Nanobody design against an alpha/beta hydrolase-fold protein from Bacillota

The target is a protein with an alpha/beta hydrolase fold from the phylum Bacillota, and the sequence used here may be only one domain of it. The binder is a nanobody of 112 residues. Each effect reported on this page rests on the interface score of a structure prediction model, and the structures are predicted as well, so nothing here is measured.

Target sequence: MDTLRFLTEQAIPSLKQQFDLLENIKIILGGYSLAGLFALWASTQTKLFYGVAAASPSVWFPGWMEFEQQHPIQAQHVYLSLGDKEEHTKNAVMAVVGDNIRALHSRLAERGTDCTLEWNSGGHFKDSDMRAAKAFRWMMEEHT

Starting nanobody: EVQLVESGGGLVQAGGSLRLSCVASGIQGLRGAGAWYRQPPGNERDWVATISTIFILYADSVKGRFTVSRDNAKNTLYLQMNSLEPEDTATYYCWDYPGEIWGQGTLVTVSS

Here is the predicted structure of the unmutated complex.
Amino acid sequence: MDTLRFLTEQAIPSLKQQFDLLENIKIILGGYSLAGLFALWASTQTKLFYGVAAASPSVWFPGWMEFEQQHPIQAQHVYLSLGDKEEHTKNAVMAVVGDNIRALHSRLAERGTDCTLEWNSGGHFKDSDMRAAKAFRWMMEEHT
Amino acid sequence: EVQLVESGGGLVQAGGSLRLSCVASGIQGLRGAGAWYRQPPGNERDWVATISTIFILYADSVKGRFTVSRDNAKNTLYLQMNSLEPEDTATYYCWDYPGEIWGQGTLVTVSS
């Protein structure tokens, strides 16, 4: 809440003024892991974000899938990715991350959201900077 | 190795309040995320609230009435329940990341 309020009430307005941006400029929020989940959650709270770029988001968080079902993500464009070994963790709660991200992708697709689910090689901590970059690249490119 | 002990349940009239506690003992305690679930009589366990370092989530049925919090020094997760309704009657369980452990639960009965 405090972080989202800072973004919406101070940071984004300040950037628009500082760089003379158009009022209707498209805003993308993204992140890796817990920050990826934050970006998804933020899009349930406001229509401000044109797109969400969530790489390896922590969608295993207890209650997240139930919350999102009742408070849908509002962004029109959503990138999801996950490392292909992340769901093979011995942590039983985190191991549902693969099932959850597949279910989330299906929900978004059923709602007509422009979305994708990309699988990366490896576990949670491999190439996180490159995986985050791929997420934003997908957002900046036109999709077919 | 990690144990969770819930307490604070009891019988309360509708409109009343209760504060539940969940004390974690053992090596790790509460480090990342904590959650409350409840199981109404004859029903499956339902998610109630989750707390983490960056945000807090509530089920719609309890939002505005329940508040989850934690005291890291005491390894304790709390659930403040206000404006209780008969529909809140359930056994309440806490859950702790990374422990993956459930407590035995504490019964809350809300009479009309």

Residues are numbered sequentially along each chain, so nanobody numbers do not follow the usual antibody schemes.

The site on the target is largely nonpolar and aromatic. One part is a helix bearing Leu34, Leu37 and Phe38. Next to it in the interface is a loop with Trp60, Phe61, Pro62 and Gly63, which leads into a helix carrying Trp64, Glu66 and Phe67. Polar groups sit toward the rim, among them Gln70, His71 and Asn91, with Val93 close to the last of these.

In the starting model, CDR1 of the nanobody places Ala33 on target Phe61 and Ala35 on Pro62. Framework residues Tyr37 and Trp47 also cover Pro62. In CDR2, Ile54 and Phe55 reach the Leu34/Phe38 helix, Leu57 meets Phe67, and Thr50 hydrogen-bonds to the backbone of Pro62. In CDR3, Trp95 lies against Pro62 and Val93, Tyr97 against Trp60 and Met94, and Glu100 hydrogen-bonds to Asn91. The starting design is the first template, and each trial is compared with the template of the moment.

Trial 1 is the substitution Ala33→Tyr in CDR1. It is predicted to impair binding, so the template stays. Ala33 makes a small contact with target Phe61, whereas the model does not settle on a placement for Tyr33. Tyrosine is far larger than alanine, and a likely reason is that the added bulk is hard to fit here.

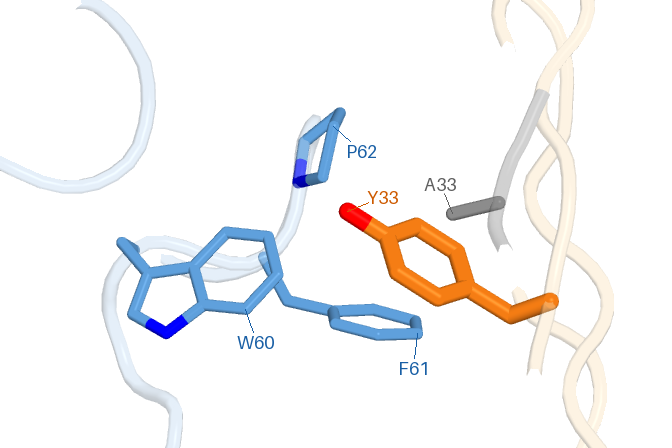
Close-up of Ala33→Tyr, with the old side chain gray, the new one orange, and target residues Trp60, Phe61 and Pro62 blue. Throughout, dashed lines are the polar contacts of just the one model drawn; the discussion ignores those that don't recur across predictions.

Trial 2 is Glu100→Tyr in CDR3. The variant ranks better and becomes the template. Glu100 hydrogen-bonds to target Asn91 and lies against it; Tyr100 keeps only a marginal contact there, and elsewhere Phe55 loses its contact with Phe38. The listed contacts therefore do not explain the gain. They do suggest that the hydrogen bond from Glu100 is dispensable in the model.

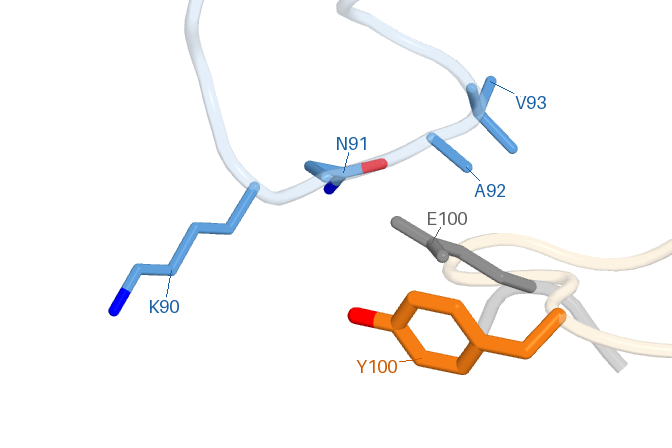
Close-up of Glu100→Tyr near target residues Lys90, Asn91, Ala92 and Val93.

Trial 3 is Ile54→Lys in CDR2. By the score it is far inferior, and the template is kept. Ile54 rests on target Leu34, but Lys54 has no placement the model is sure of. The probable cause is charge: lysine brings a positive group to a patch made of Leu34, Leu37 and Phe38, which offers it no partner.

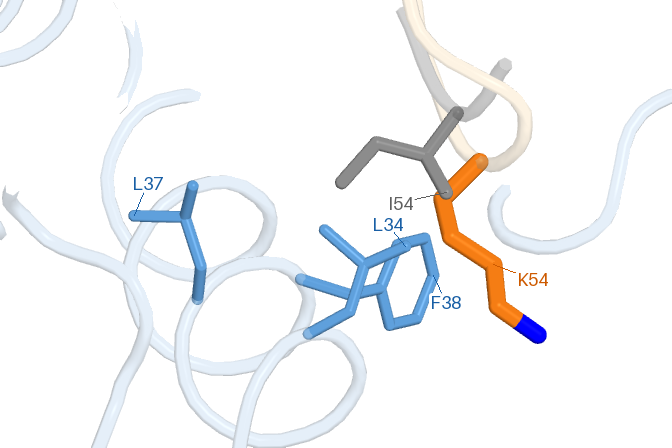
Close-up of Ile54→Lys near target residues Leu34, Leu37 and Phe38.

Trial 4 combines Leu57→Phe/Tyr97→Asn/Gly99→Ala, one substitution in CDR2 and two in CDR3. Together they are predicted to diminish binding strongly, and the template does not change. Before the change, Leu57 touches target Phe67 and Tyr97 touches Trp60 and Met94, while Gly99 has no lasting contact. None of the three new residues is placed with confidence. Replacing an aromatic ring with a small polar side chain at 97 may contribute, but the trial cannot divide the blame.

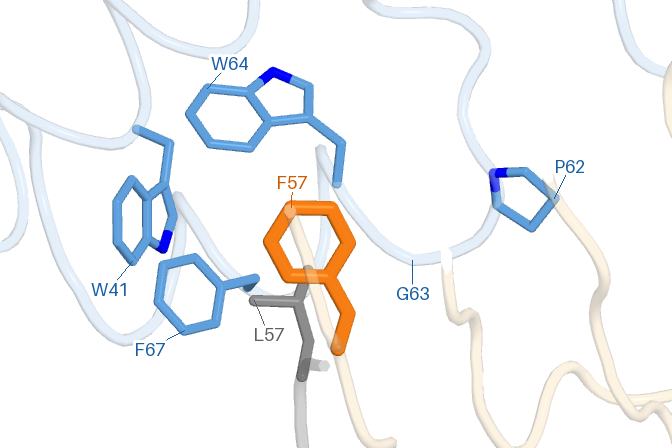
Close-up of Leu57→Phe from this trial, near target residues Trp41, Pro62, Gly63, Trp64 and Phe67.

Trial 5 is Trp95→Gly in CDR3. The variant is predicted to bind far more weakly and is not carried forward. Trp95 covers target Pro62 and Val93. Glycine has no side chain to replace that large aromatic surface, which probably accounts for much of the loss; the model gives no reliable position for Gly95.

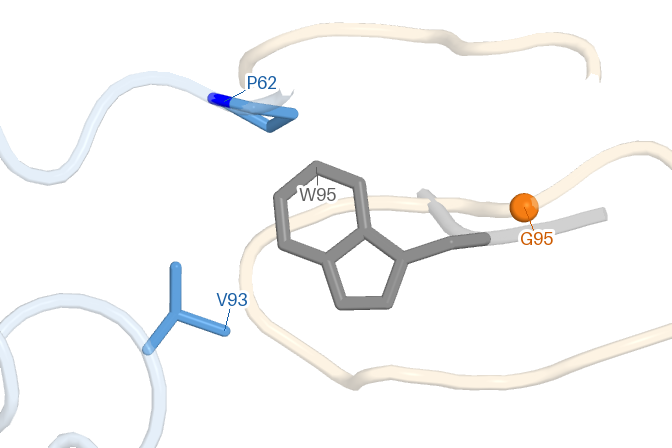
Close-up of Trp95→Gly near target residues Pro62 and Val93.

Trial 6 is Thr50→Trp in CDR2. It ranks far worse, leaving the template as it is. The side chain of Thr50 hydrogen-bonds to the backbone of target Pro62. Trp50 is much bulkier, and its pose is uncertain. Crowding and the loss of that hydrogen bond are both plausible reasons.

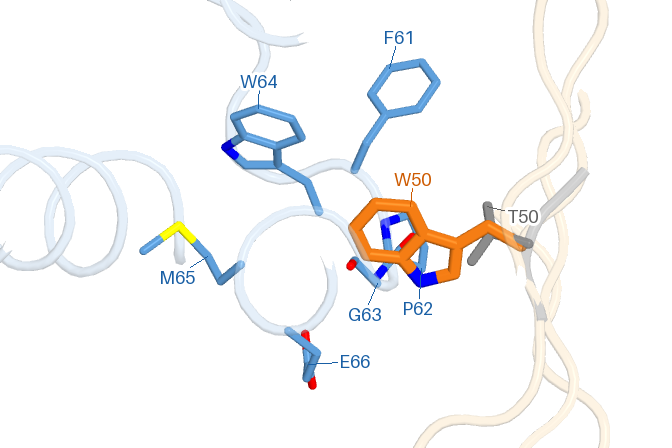
Close-up of Thr50→Trp, laid onto the earlier design's pose, near target residues Phe61, Pro62, Gly63, Trp64, Met65 and Glu66.

Trial 7 is Pro98→Asp in CDR3. This substitution is predicted to impair binding severely, and the template remains in place. Pro98 has only a slight contact with target Asn91, and Asp98 cannot be placed with confidence. So small a contact does not explain so large a drop.

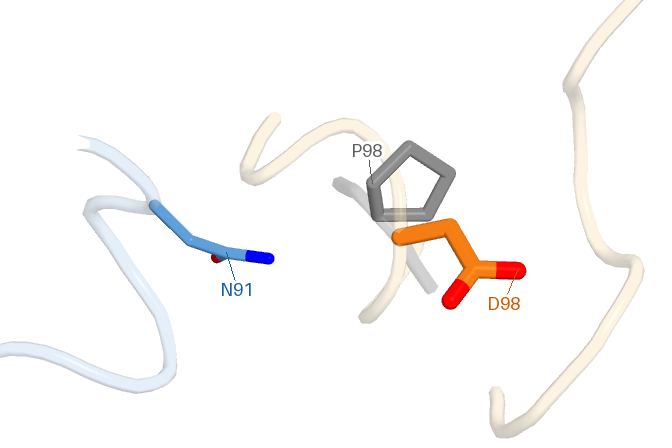
Close-up of Pro98→Asp, laid onto the earlier design's pose, near target residue Asn91.

Trial 8 is Pro98→Ile, at the same position. It too is far inferior by the score, and the template carries on. Isoleucine is nonpolar, yet the model is again unsure where the new side chain goes. Charge therefore cannot be the whole story at 98. Proline's ring makes the backbone unusually rigid, and losing that rigidity may be what the two variants share.

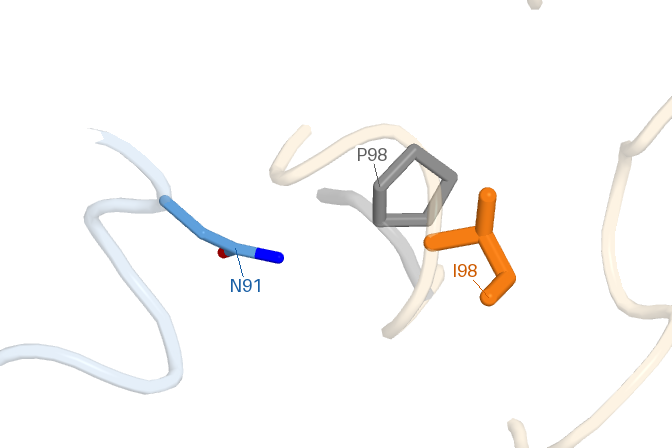
Close-up of Pro98→Ile near target residue Asn91.

Trial 9 is Ala59→Gly in CDR2. The score is essentially unchanged, and the template is retained. Neither Ala59 nor Gly59 has a lasting contact with the target, which fits the neutral result. Ser52 loses its contact with target Phe61 in the new model, with no visible cost.

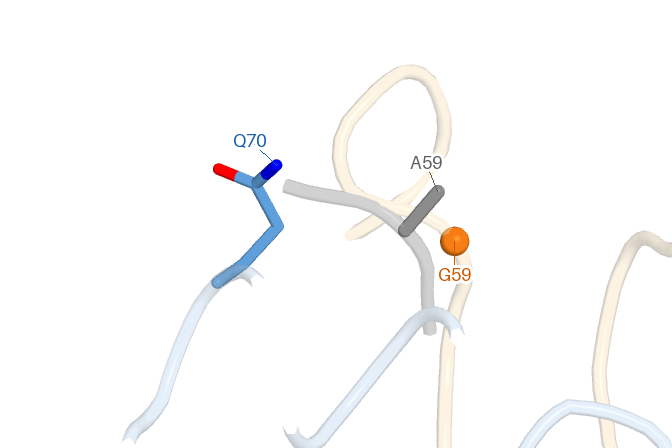
Close-up of Ala59→Gly near target residue Gln70.

Trial 10 is Ile54→Leu in CDR2. It is predicted to boost binding by a wide margin and becomes the template. Ile54 touches only target Leu34 in the previous template; Leu54 touches both Leu34 and Phe38. Around it, Phe55 gains contacts with Leu34 and Phe38, and Leu57 gains one with Trp64. Isoleucine and leucine are equally nonpolar and similar in size, so the difference probably lies in side-chain shape, with leucine suiting this greasy helix better.

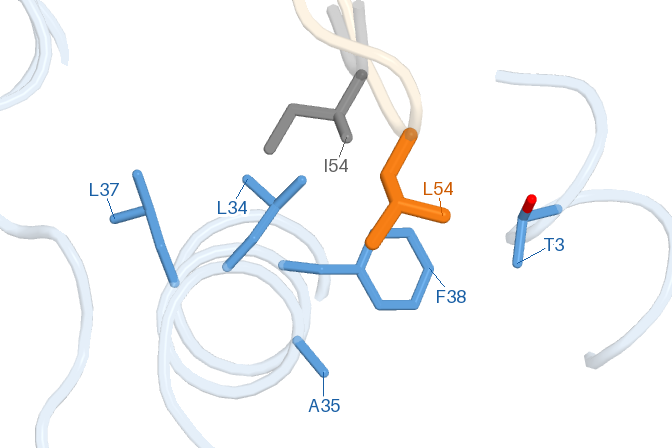
Close-up of Ile54→Leu near target residues Thr3, Leu34, Ala35, Leu37 and Phe38.

Trial 11 is Tyr97→Phe in CDR3. The variant ranks worse, and the template holds. Tyr97 and Phe97 both lie against target Trp60 and Met94, so the contacts do not show why. The substitution removes only a hydroxyl group and keeps the aromatic ring.

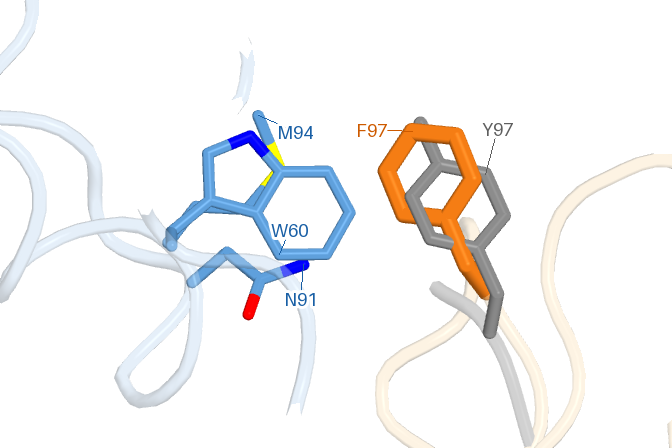
Close-up of Tyr97→Phe near target residues Trp60, Asn91 and Met94.

Trial 12 is Pro98→Asp, now tested on the template with Leu54. Binding is again predicted to be much weaker, and nothing is carried forward. In this template the backbone of Pro98 hydrogen-bonds to target Asn91; with Asp98 no dependable pose remains. The improved CDR2 does not rescue the change, in line with the idea that proline itself matters here.

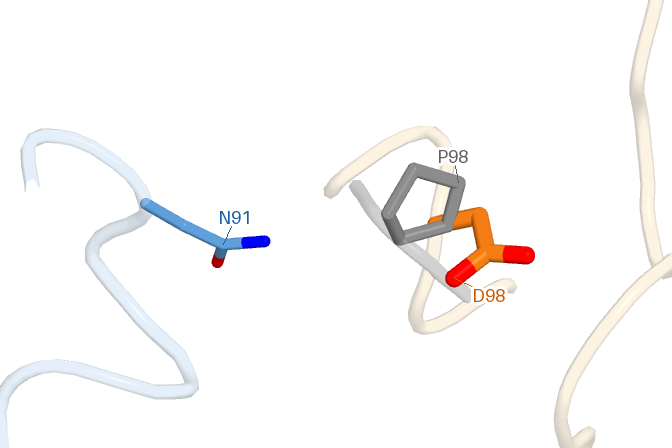
Close-up of Pro98→Asp near target residue Asn91, in the template with Leu54.

Trial 13 is Tyr100→Asp in CDR3. It scores level with the template, which is kept. Tyr100 has no lasting contact in this template, while Asp100 lies against target Asn91 and its side chain hydrogen-bonds to the backbone of Ala92. These new contacts bring no predicted gain. Position 100 appears tolerant, perhaps because it sits at the polar rim.

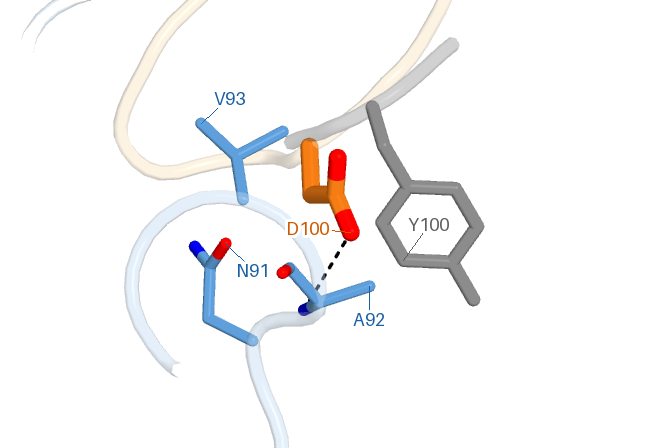
Close-up of Tyr100→Asp near target residues Asn91, Ala92 and Val93.

Trial 14 is Tyr58→Asn in CDR2. It is superior by the score and becomes the template. Tyr58 and Asn58 each graze target Phe67 and do little more, so the contacts leave the improvement unexplained. What can be said is that a large aromatic ring is not needed here.

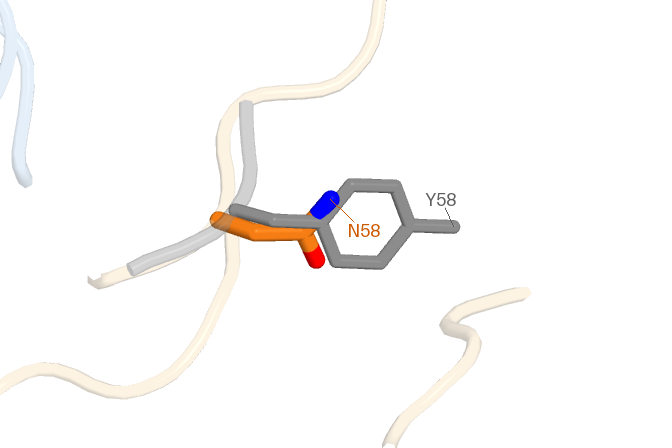
Close-up of Tyr58→Asn, where no target residue is close enough to be drawn.

Trial 15 is Tyr97→Phe once more, on the template with Asn58. This time the score barely moves, and the template stays. The contacts with target Trp60 and Met94 are the same before and after. The effect of the hydroxyl group thus seems to depend on the rest of the binder, while the aromatic ring is common to both residues.

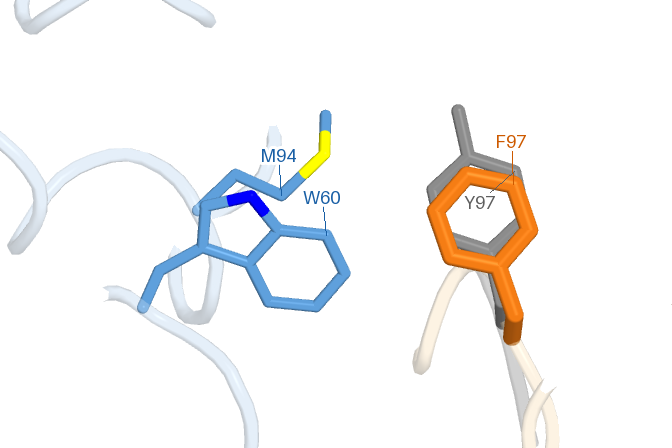
Close-up of Tyr97→Phe near target residues Trp60 and Met94, in the template with Asn58.

Trial 16 is Ala35→Leu in CDR1. It is predicted to weaken binding greatly, and the template is unchanged. Ala35 sits on target Pro62, but Leu35 has no trustworthy placement. Leucine is just as nonpolar and considerably larger, so size is the likely problem.

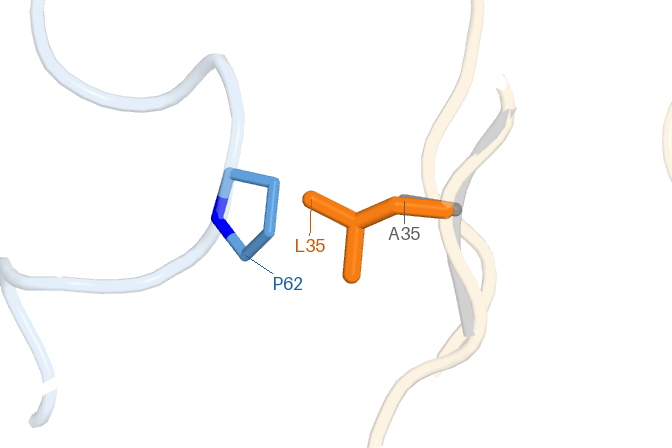
Close-up of Ala35→Leu, laid onto the earlier design's pose, near target residue Pro62.

Trial 17 combines Ala33→Asn/Tyr97→Phe/Tyr100→Asn, one substitution in CDR1 and two in CDR3. The set is predicted to bind more tightly and becomes the template. Asn33 keeps the contact with target Phe61. Phe97 stays on Trp60 and trades Met94 for Phe61 and Pro62, while residue 100 moves from Asn91 to Val93. Trp47 loses a hydrogen bond to the backbone of Pro62, and Trp95 its contact with Trp60. The extra nonpolar contacts of Phe97 may help, but the trial does not isolate any one substitution.

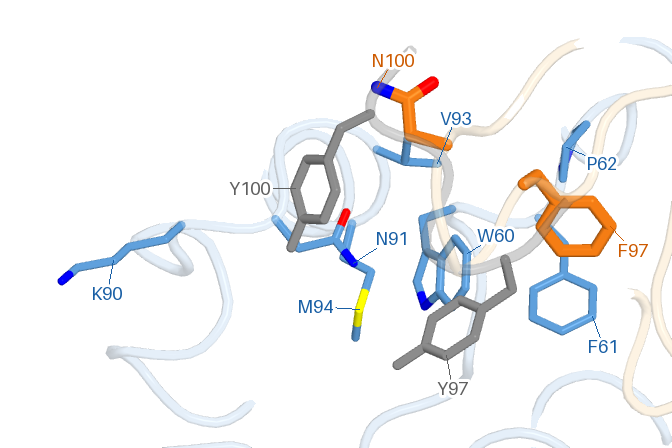
Close-up of Tyr97→Phe/Tyr100→Asn near target residues Trp60, Phe61, Pro62, Lys90, Asn91, Val93 and Met94.

The template after trial 17 is the best design overall, and it ranks far better than the start. It carries Ala33→Asn, Ile54→Leu, Tyr58→Asn, Tyr97→Phe and Glu100→Asn.

Final nanobody: EVQLVESGGGLVQAGGSLRLSCVASGIQGLRGNGAWYRQPPGNERDWVATISTLFILNADSVKGRFTVSRDNAKNTLYLQMNSLEPEDTATYYCWDFPGNIWGQGTLVTVSS

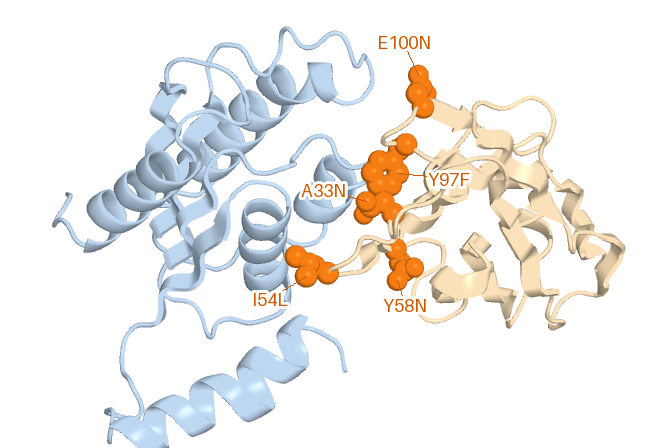
The whole final complex, with the target pale blue, the nanobody pale orange, and the side chains that differ from the start as orange spheres.

What this target wants, as far as the predictions go, is a nonpolar and aromatic surface with small residues at a few tight points. For the Leu34/Phe38 helix, they favor leucine at 54 over isoleucine, and strongly disfavor lysine. Phe55 and Leu57 extend this contact in the final model; 55 is untested, and 57 was changed only within a losing combination.

Around Pro62, the predictions favor keeping Trp95, Thr50 and Ala35: a large aromatic side chain at the first, a small one able to hydrogen-bond at the second, and a very small one at the third. Trp47 and Tyr37 also cover Pro62 but are untested. At 33, tyrosine is disfavored, while asparagine is accepted as part of a winning set.

An aromatic residue at 97 suits Trp60, and whether tyrosine or phenylalanine is better depends on the template. Proline at 98 is worth keeping, since aspartate and isoleucine both score far worse. Positions 58, 59 and 100 are more forgiving: asparagine is favored at 58, glycine is neutral at 59, and at 100 tyrosine beats glutamate, aspartate matches tyrosine, and asparagine appears in the final set. The main things to avoid are charge against the Leu34/Phe38 helix, bulk at 35 and 50, and the loss of Trp95 or Pro98.